The target is the AMMECR1 domain of protein CA_C1420 from Clostridium acetobutylicum. Its site spans strands, loops and helices, mixing hydrophobic patches with charged side chains.

Target sequence: QEKDPYVKLARESLTQYLTTGEAIEEIPDYVTEEMRDLKRGVFVSLKKFGDLRGCIGTIFPVTDNIAEEIIRNAIEAGLNDPRFYEVGKDELVDIDFSVDVLDEPESATREELDPKKYGVIVTHGRKKGLLLPNLEGVNTVEEQLEIALEKADIDSHEDYTIEKFMVTRHKES

Starting minibinder, 64 residues: RRRRIELLLRLIRPYLERLRRQGIDVSIRIDDDDLTIRINGKEFDRRELAFFDFRGDRFVLPDR

The predicted pose of the binder on its target:
Amino acid sequence: QEKDPYVKLARESLTQYLTTGEAIEEIPDYVTEEMRDLKRGVFVSLKKFGDLRGCIGTIFPVTDNIAEEIIRNAIEAGLNDPRFYEVGKDELVDIDFSVDVLDEPESATREELDPKKYGVIVTHGRKKGLLLPNLEGVNTVEEQLEIALEKADIDSHEDYTIEKFMVTRHKES
Amino acid sequence: RRRRIELLLRLIRPYLERLRRQGIDVSIRIDDDDLTIRINGKEFDRRELAFFDFRGDRFVLPDR
């Protein structure tokens, strides 16, 4: 009966939008203080029968808090993922929701990295690149950084800064 | 850098194959050491690929 408030909010957001055409405006009472207070990047993932059905998120938050970010990204995942047709109201019963929250990044040195445990953000000026933790085929710090730099179009000989972060996943039970 | 693109392709290829098995129209184009992925007719450059989670199939909408 009790559901994780992160995924509960994600499901309610997409459901309300699909049934009424309007996003949630008043944050429900079950939303926690953490969800109201913290700004974080959030991904909302939709799976149907074990297959990806949509997954949209923000790495750097574009709303005021986690709850607002979830509300936004649930709608985006259902309607605006270029890989899939829009989710239909009648599909919701077959969809499993999950919400990934990117924890606050912190400054890091190369020695503090671990490609299984931490994602990385590399920055040079306006160029930023991010690689999530624990990616298949990314086994060394050197590989993790090289890929992040390539994604950011940062030459490895340029000065850049490194941040690390963890990801917390919330799944429907 | 050609080596970095090859490394990125190695990581993304299983993900693209999974999408294709789901019937999603995916192709890759390499021009002058730039990588472009086309998904259902929309193109994404390699900086937009920075936001994929290849295990979780996450996607970030490009800014407009």

All structures are computed, and every statement about binding rests on prediction rather than measurement. Each variant makes replacements in the running best, initially the starting binder, which cannot be placed reliably on the target.

## Variant 1: N40V, F44L, L61Y

Binder N40 and L61 sit in loops and F44 in the third strand, none with assignable contacts. Together the replacements are expected to hurt. The pose stays uncertain, offering no explanation.

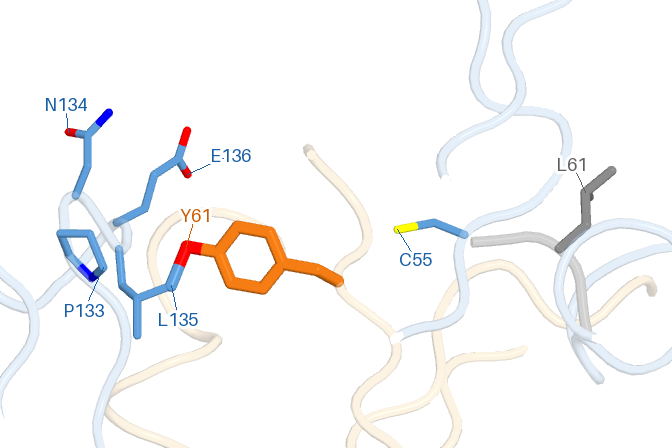
L61Y near target C55, P133, N134, L135 and E136, with the old side chain gray (overlaid on the new pose), the new one orange and target residues blue. Each close-up shows one of several predicted models, with close polar atoms joined by dashes; only those that persist from model to model count as bonds in the text.

## Variant 2: P14L, K42R

Binder P14 lies in the helix and K42 in the third strand, again without assignable partners. This variant comes out slightly ahead in the prediction and becomes the running best. A defined pose appears, although L14 only grazes target E136 and R42 only grazes target P82. Such light contacts do not explain the gain.

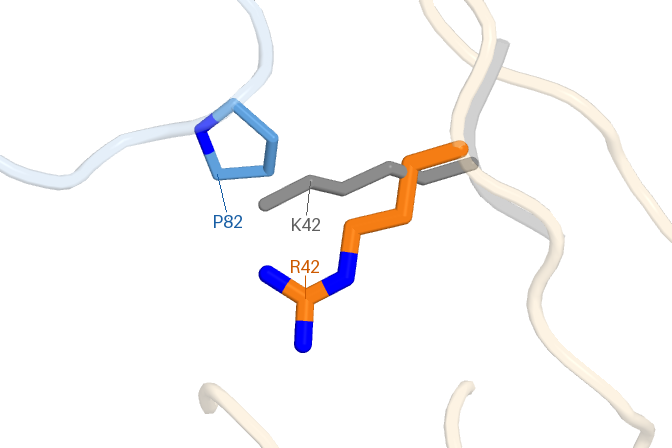
K42R beside target P82.

## Variant 3: R10K, F52E

In the binder's helix, R10 forms a salt bridge with target E143 and hydrogen-bonds to the target G137 backbone. Binder loop residue F52 brushes target K151. The modelled interaction is about unchanged, and neither replacement is kept. K10 only skims its partners, while E52 packs against target L131, I147 and K151, pairing with that lysine's charge. One salt bridge may offset another.

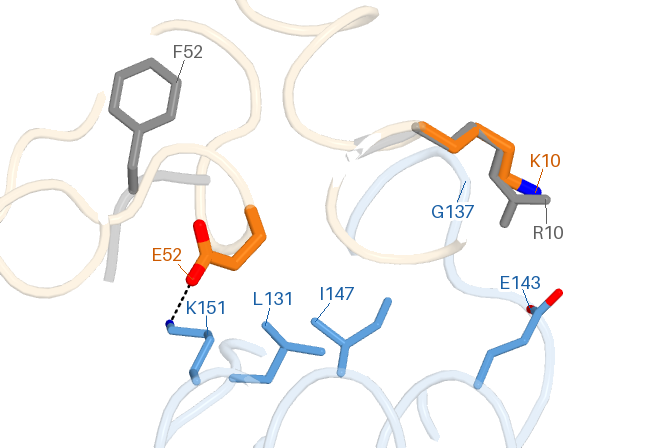
F52E and R10K, overlaid, with target L131, G137, E143, I147 and K151.

## Variant 4: E6R, F51G

Binder helix residue E6 has no steady partner, whereas loop residue F51 rests against target I59 and L130. The pair is computed to be unfavorable and is dropped. The pose becomes unreliable, possibly because glycine has no side chain to cover that hydrophobic patch, though E6R may contribute.

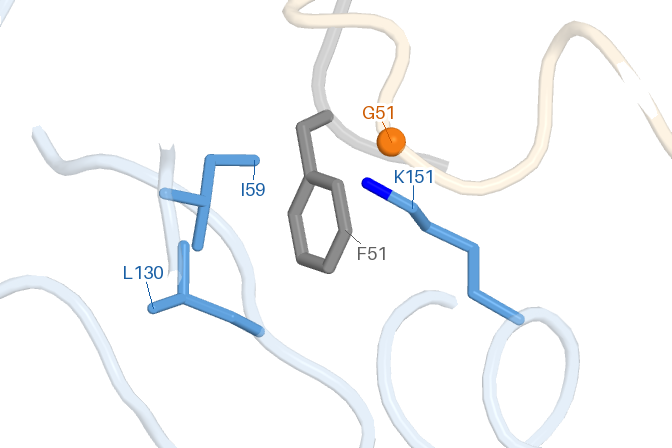
F51G with target I59, L130 and K151.

## Variant 5: D57P, R58E

Binder loop residue D57 lightly touches target S45, L52, C55 and R83. Its neighbor R58 lies against target F43, C55 and L132, and pairs with target D100 near the like-charged target R169. The prediction is roughly level, so the running best stays. With no dependable pose, this tie is hard to interpret.

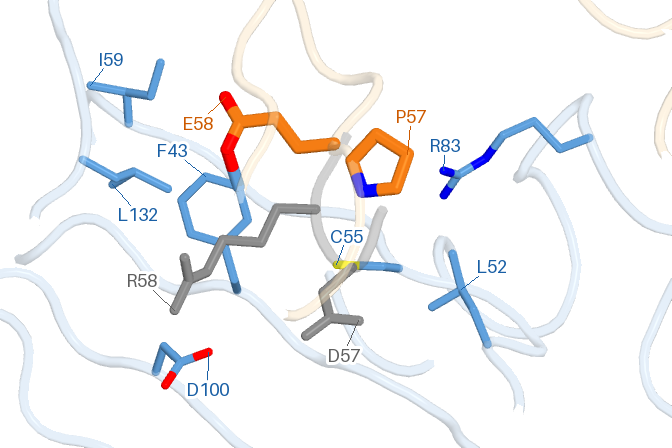
R58E and D57P with target F43, L52, C55, R83, D100 and L132.

## Variant 6: F51N, R55G

Binder F51 covers target I59 and L130, while R55, in the same loop, hydrogen-bonds to the target N134 backbone. Predicted binding hardly moves, and both replacements are discarded. N51 has no steady contact, and G55 only grazes the target. New contacts elsewhere, including a salt bridge from binder R3 to target E142, may compensate.

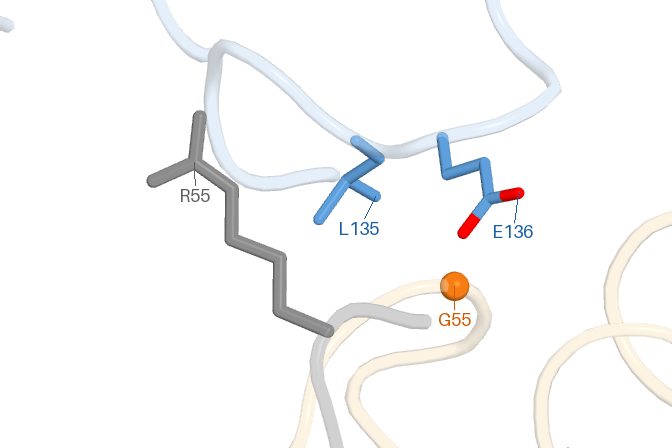
R55G, overlaid, with target L135 and E136.

## Variant 7: R4K, Y15V, R58W

On the binder's helix, R4 packs along target E146, L149 and E150, pairing with the first, and Y15 has no steady partner. Binder R58 pairs with target D100. The variant is expected to bind about as well and is not adopted. K4 now hydrogen-bonds to target S156 and W58 leans on target R83, perhaps balancing the lost salt bridges.

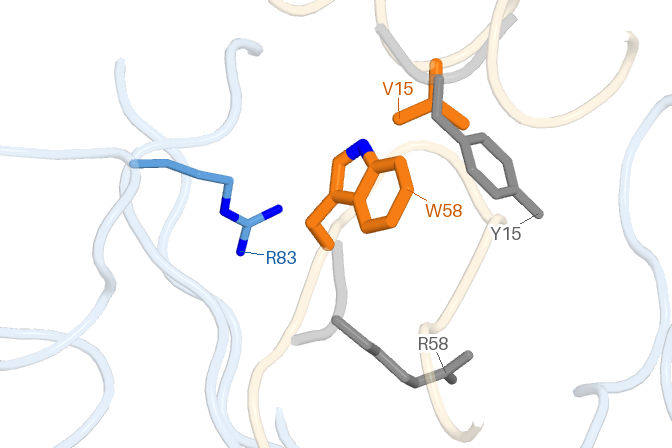
R58W and Y15V, overlaid, with target R83.

## Variant 8: D57N, R58E

Binder D57 makes only glancing contacts, and R58 sits near both acidic target D100 and basic target R169. The replacements are computed to be about neutral and are not kept. In a shifted pose, N57 brushes target L52, while E58 hydrogen-bonds to target S45 and pairs with target R169, still close to D100. Either charge apparently meets one attraction and one repulsion here.

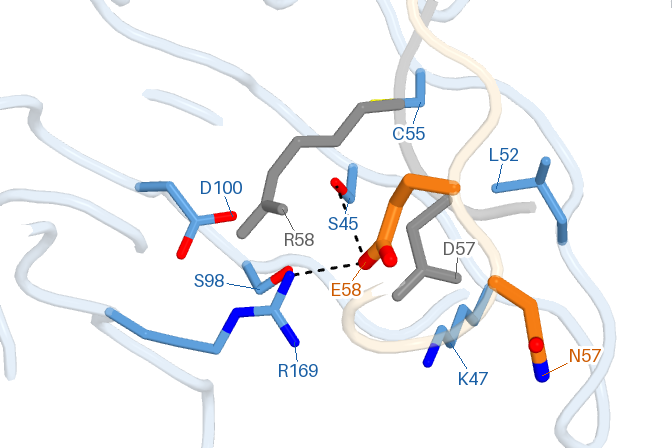
R58E and D57N with target S45, L52, C55, D100 and R169.

## Variant 9: R18E, F59Y

Binder helix residue R18 pairs with target E136. Binder loop residue F59 nestles against target I56, P82 and R83, making backbone hydrogen bonds to target C55 and G57. The modelled interaction gets weaker, so the running best stands. No reliable pose remains. Glutamate may repel target E136, or tyrosine's hydroxyl may fit poorly; the two effects cannot be separated.

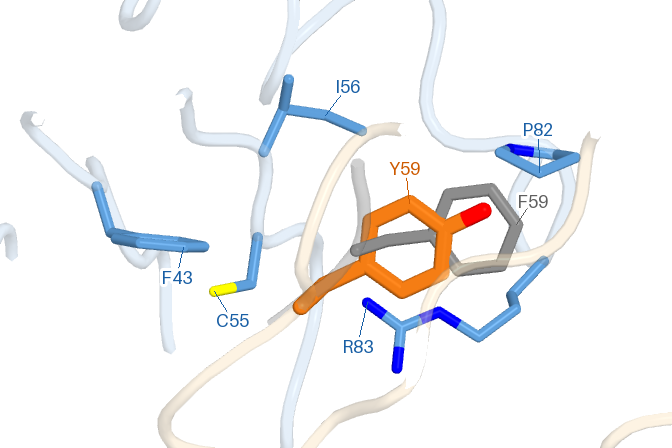
F59Y with target F43, C55, I56, P82 and R83.

## Variant 10: Q22K, F52W, R58I

Binder helix residue Q22 hydrogen-bonds to the target L52 backbone, F52 skims target K151, and R58 pairs with target D100. The prediction is close to a tie, and nothing carries forward. The binder's placement turns uncertain, so contacts cannot account for the result.

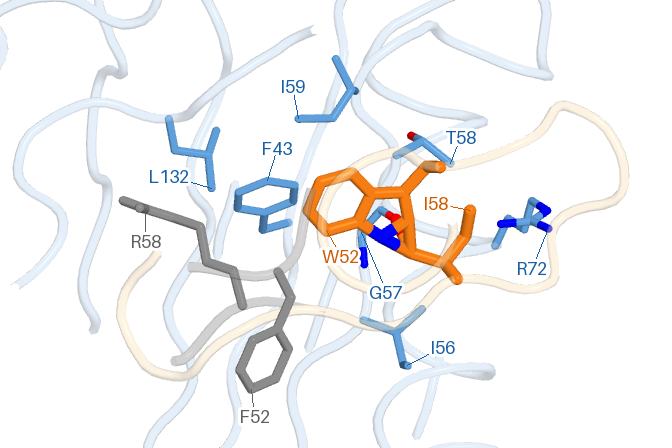
R58I and F52W, overlaid, with target F43, I56, I59, R72 and L132.

## Variant 11: L14P, I28V

Binder L14 grazes target E136, and I28, in the first strand, has no steady partner. Expected binding stays much the same, as does the running best. Neither new residue holds a contact, and the pose shifts: binder R4 loses its salt bridge to target E146 while binder L11 meets target L135. Proline usually strains a helix, yet seems tolerated here.

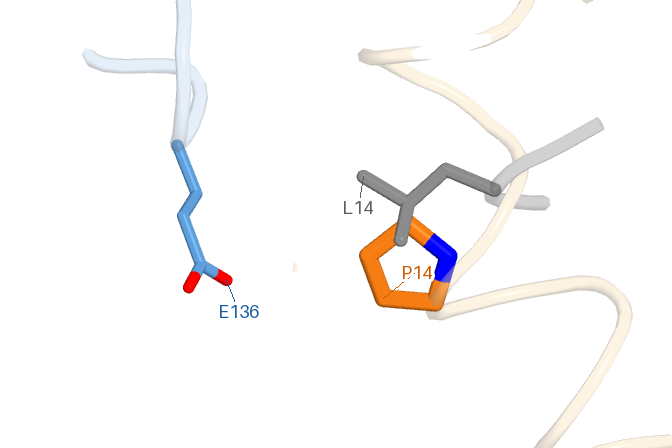
L14P beside target E136.

## Variant 12: R10H, F52L

Binder R10 engages target G137 and E143, and binder F52 just reaches target K151. The computed effect is negligible, and the pair is set aside. The pose is no longer trustworthy. Shorter, mostly neutral histidine would be a poor salt-bridge partner, but no contacts are available to check this.

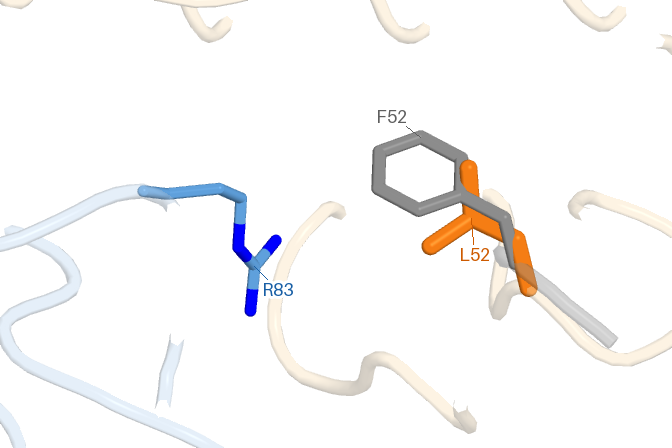
F52L with target R83.

## Variant 13: A50P, D53P, R58H

In the binder's long loop, the A50 backbone hydrogen-bonds to target K151, D53 rests on target L132, and R58 pairs with target D100. The modelled interaction gets slightly stronger, making this the running best. P50 keeps the backbone bond, P53 has no steady contact, and H58 packs against target F43 and C55 while hydrogen-bonding to target D100. Histidine may ease repulsion from target R169, and the prolines may stiffen the loop, but no replacement is isolated.

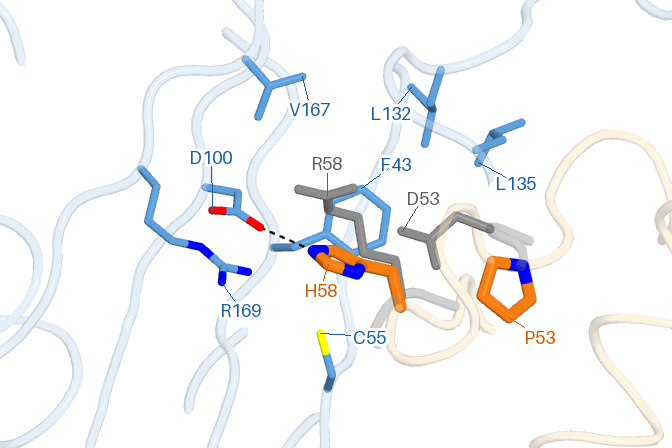
R58H and D53P with target F43, C55, D100, L132 and R169.

## Variant 14: R18N, H58N

Binder R18 pairs with target E136, and binder H58 contacts target F43, C55 and D100. This variant is expected to be a weaker binder and is dropped. It has no reliable pose. Asparagine offers neither arginine's charge nor histidine's ring, and either loss could matter.

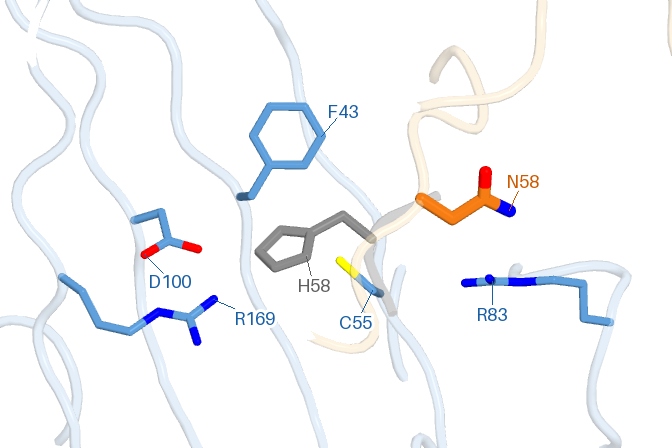
H58N with target F43, C55, R83, D100 and R169.

## Variant 15: R10N, L61Q

Binder R10 holds target G137 and E143, while binder L61 lies against target I56, E76 and P82. The combination comes out behind in the prediction and is not kept. Its pose is uncertain. Since earlier variants changing R10 tie, a polar residue on the largely hydrophobic patch under L61 is a plausible, unproven cause.

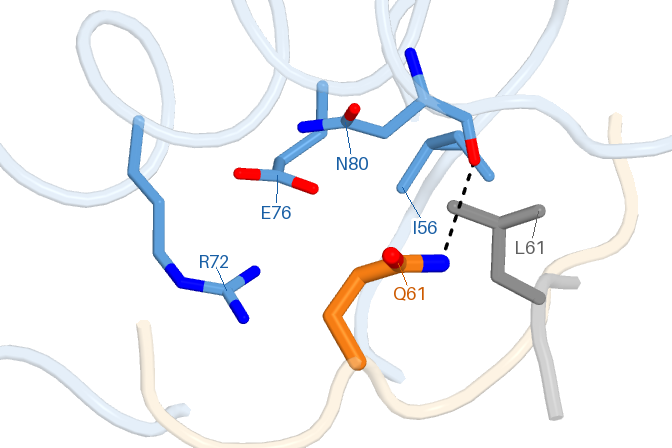
L61Q, overlaid, with target I56, R72, E76 and N80.

## Variant 16: I5L, G56E

Binder helix residue I5 packs against target E150, and loop residue G56 brushes target R83. The pair is computed to be strongly favorable and gives the new running best. L5 only grazes target E150, while E56 hydrogen-bonds to target R83 through its own backbone. Binder P50 and F52 gain backbone hydrogen bonds to target L130 and K151, respectively, and binder F51 reaches target K128. Replacing flexible glycine may settle the loop, although I5L could share the credit.

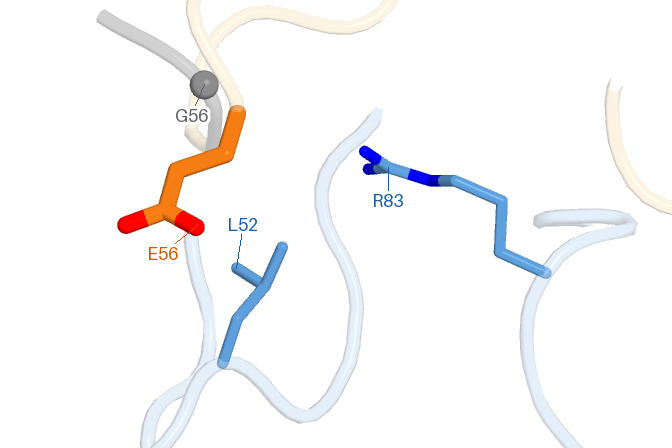
G56E with target L52 and R83.

## Variant 17: D32G, T36V, V60I

Binder D32, in a loop, and T36, in the second strand, lack steady partners. Binder loop residue V60 sits on target F43 and I59. These replacements are expected to hurt badly and are rejected. I60 keeps both partners and the other two still have none, but binder L8 loses target E150 and K151. An indirect effect on the binder's fold is possible.

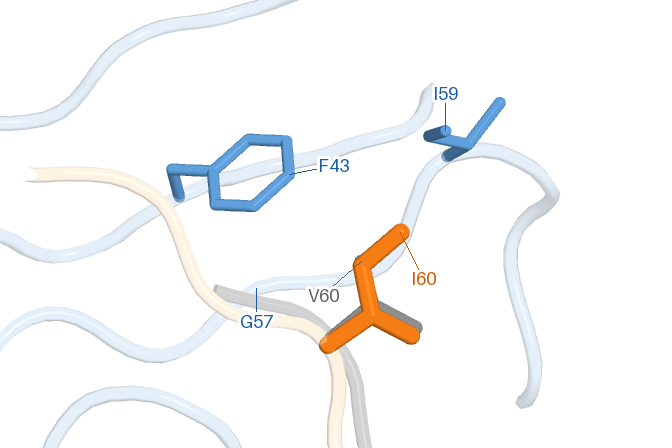
V60I with target F43, G57 and I59.

## Variant 18: R38T, V60I

Binder R38, in the second strand, has no steady contact, and V60 covers target F43 and I59. The variant comes out about even in the prediction and is not adopted. T38 finds no partner, I60 retains target F43, and binder R1 gains salt bridges to target D153 and D155. Isoleucine seems tolerated, pointing toward D32G or T36V in the previous loss.

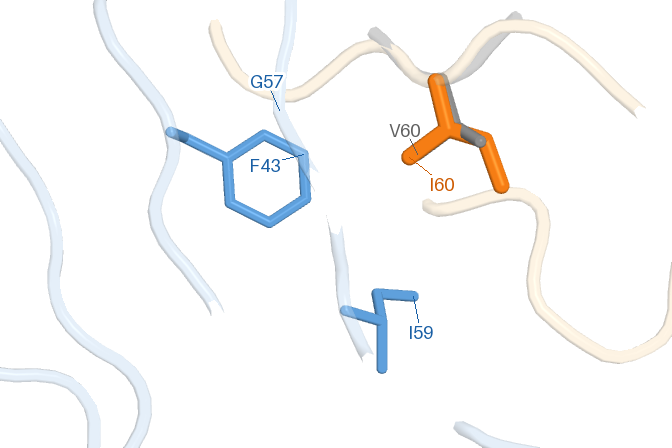
V60I with target F43, G57 and I59.

## The overall best

Variant 16 is the overall best, carrying I5L, P14L, K42R, A50P, D53P, G56E and R58H. It is expected to be a far stronger binder than the start, with moderate confidence in its modelled interface.

Final sequence: RRRRLELLLRLIRLYLERLRRQGIDVSIRIDDDDLTIRINGREFDRRELPFFPFREDHFVLPDR

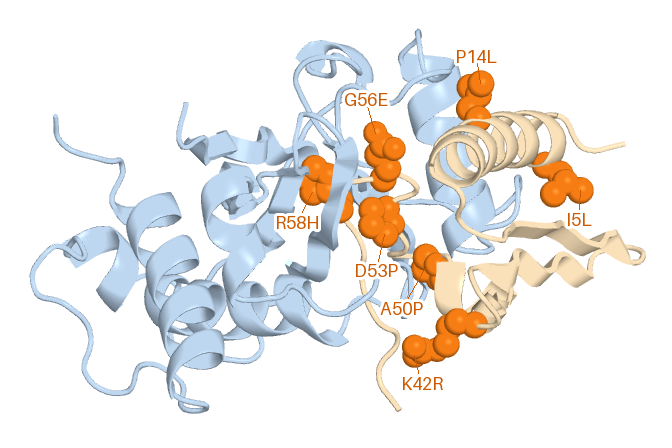
The final complex, with the target pale blue, the binder pale orange and side chains that differ from the start as orange spheres.

## What the predictions favor

The predictions favor a binder helix whose arginines at 3, 4, 10 and 18 meet target E142, E146, E143 and E136, respectively. Its leucines at 7, 8 and 11 pack around target L135, I147 and K151.

The favored binder loop makes backbone hydrogen bonds at 50, 52, 56, 57 and 59, and may benefit from prolines and from replacing glycine 56. Hydrophobic binder F51 covers target L130, while binder F59, V60 and L61 cover target F43, I56, I59 and P82. Histidine suits the mixed charges around binder position 58, though several side chains tie with arginine there.

The cautions are tentative, because replacements always come in combination. The predictions discourage removing the binder's positive charge at 18, putting more polar side chains at 59 or 61, and combining E6R with F51G or D32G with T36V.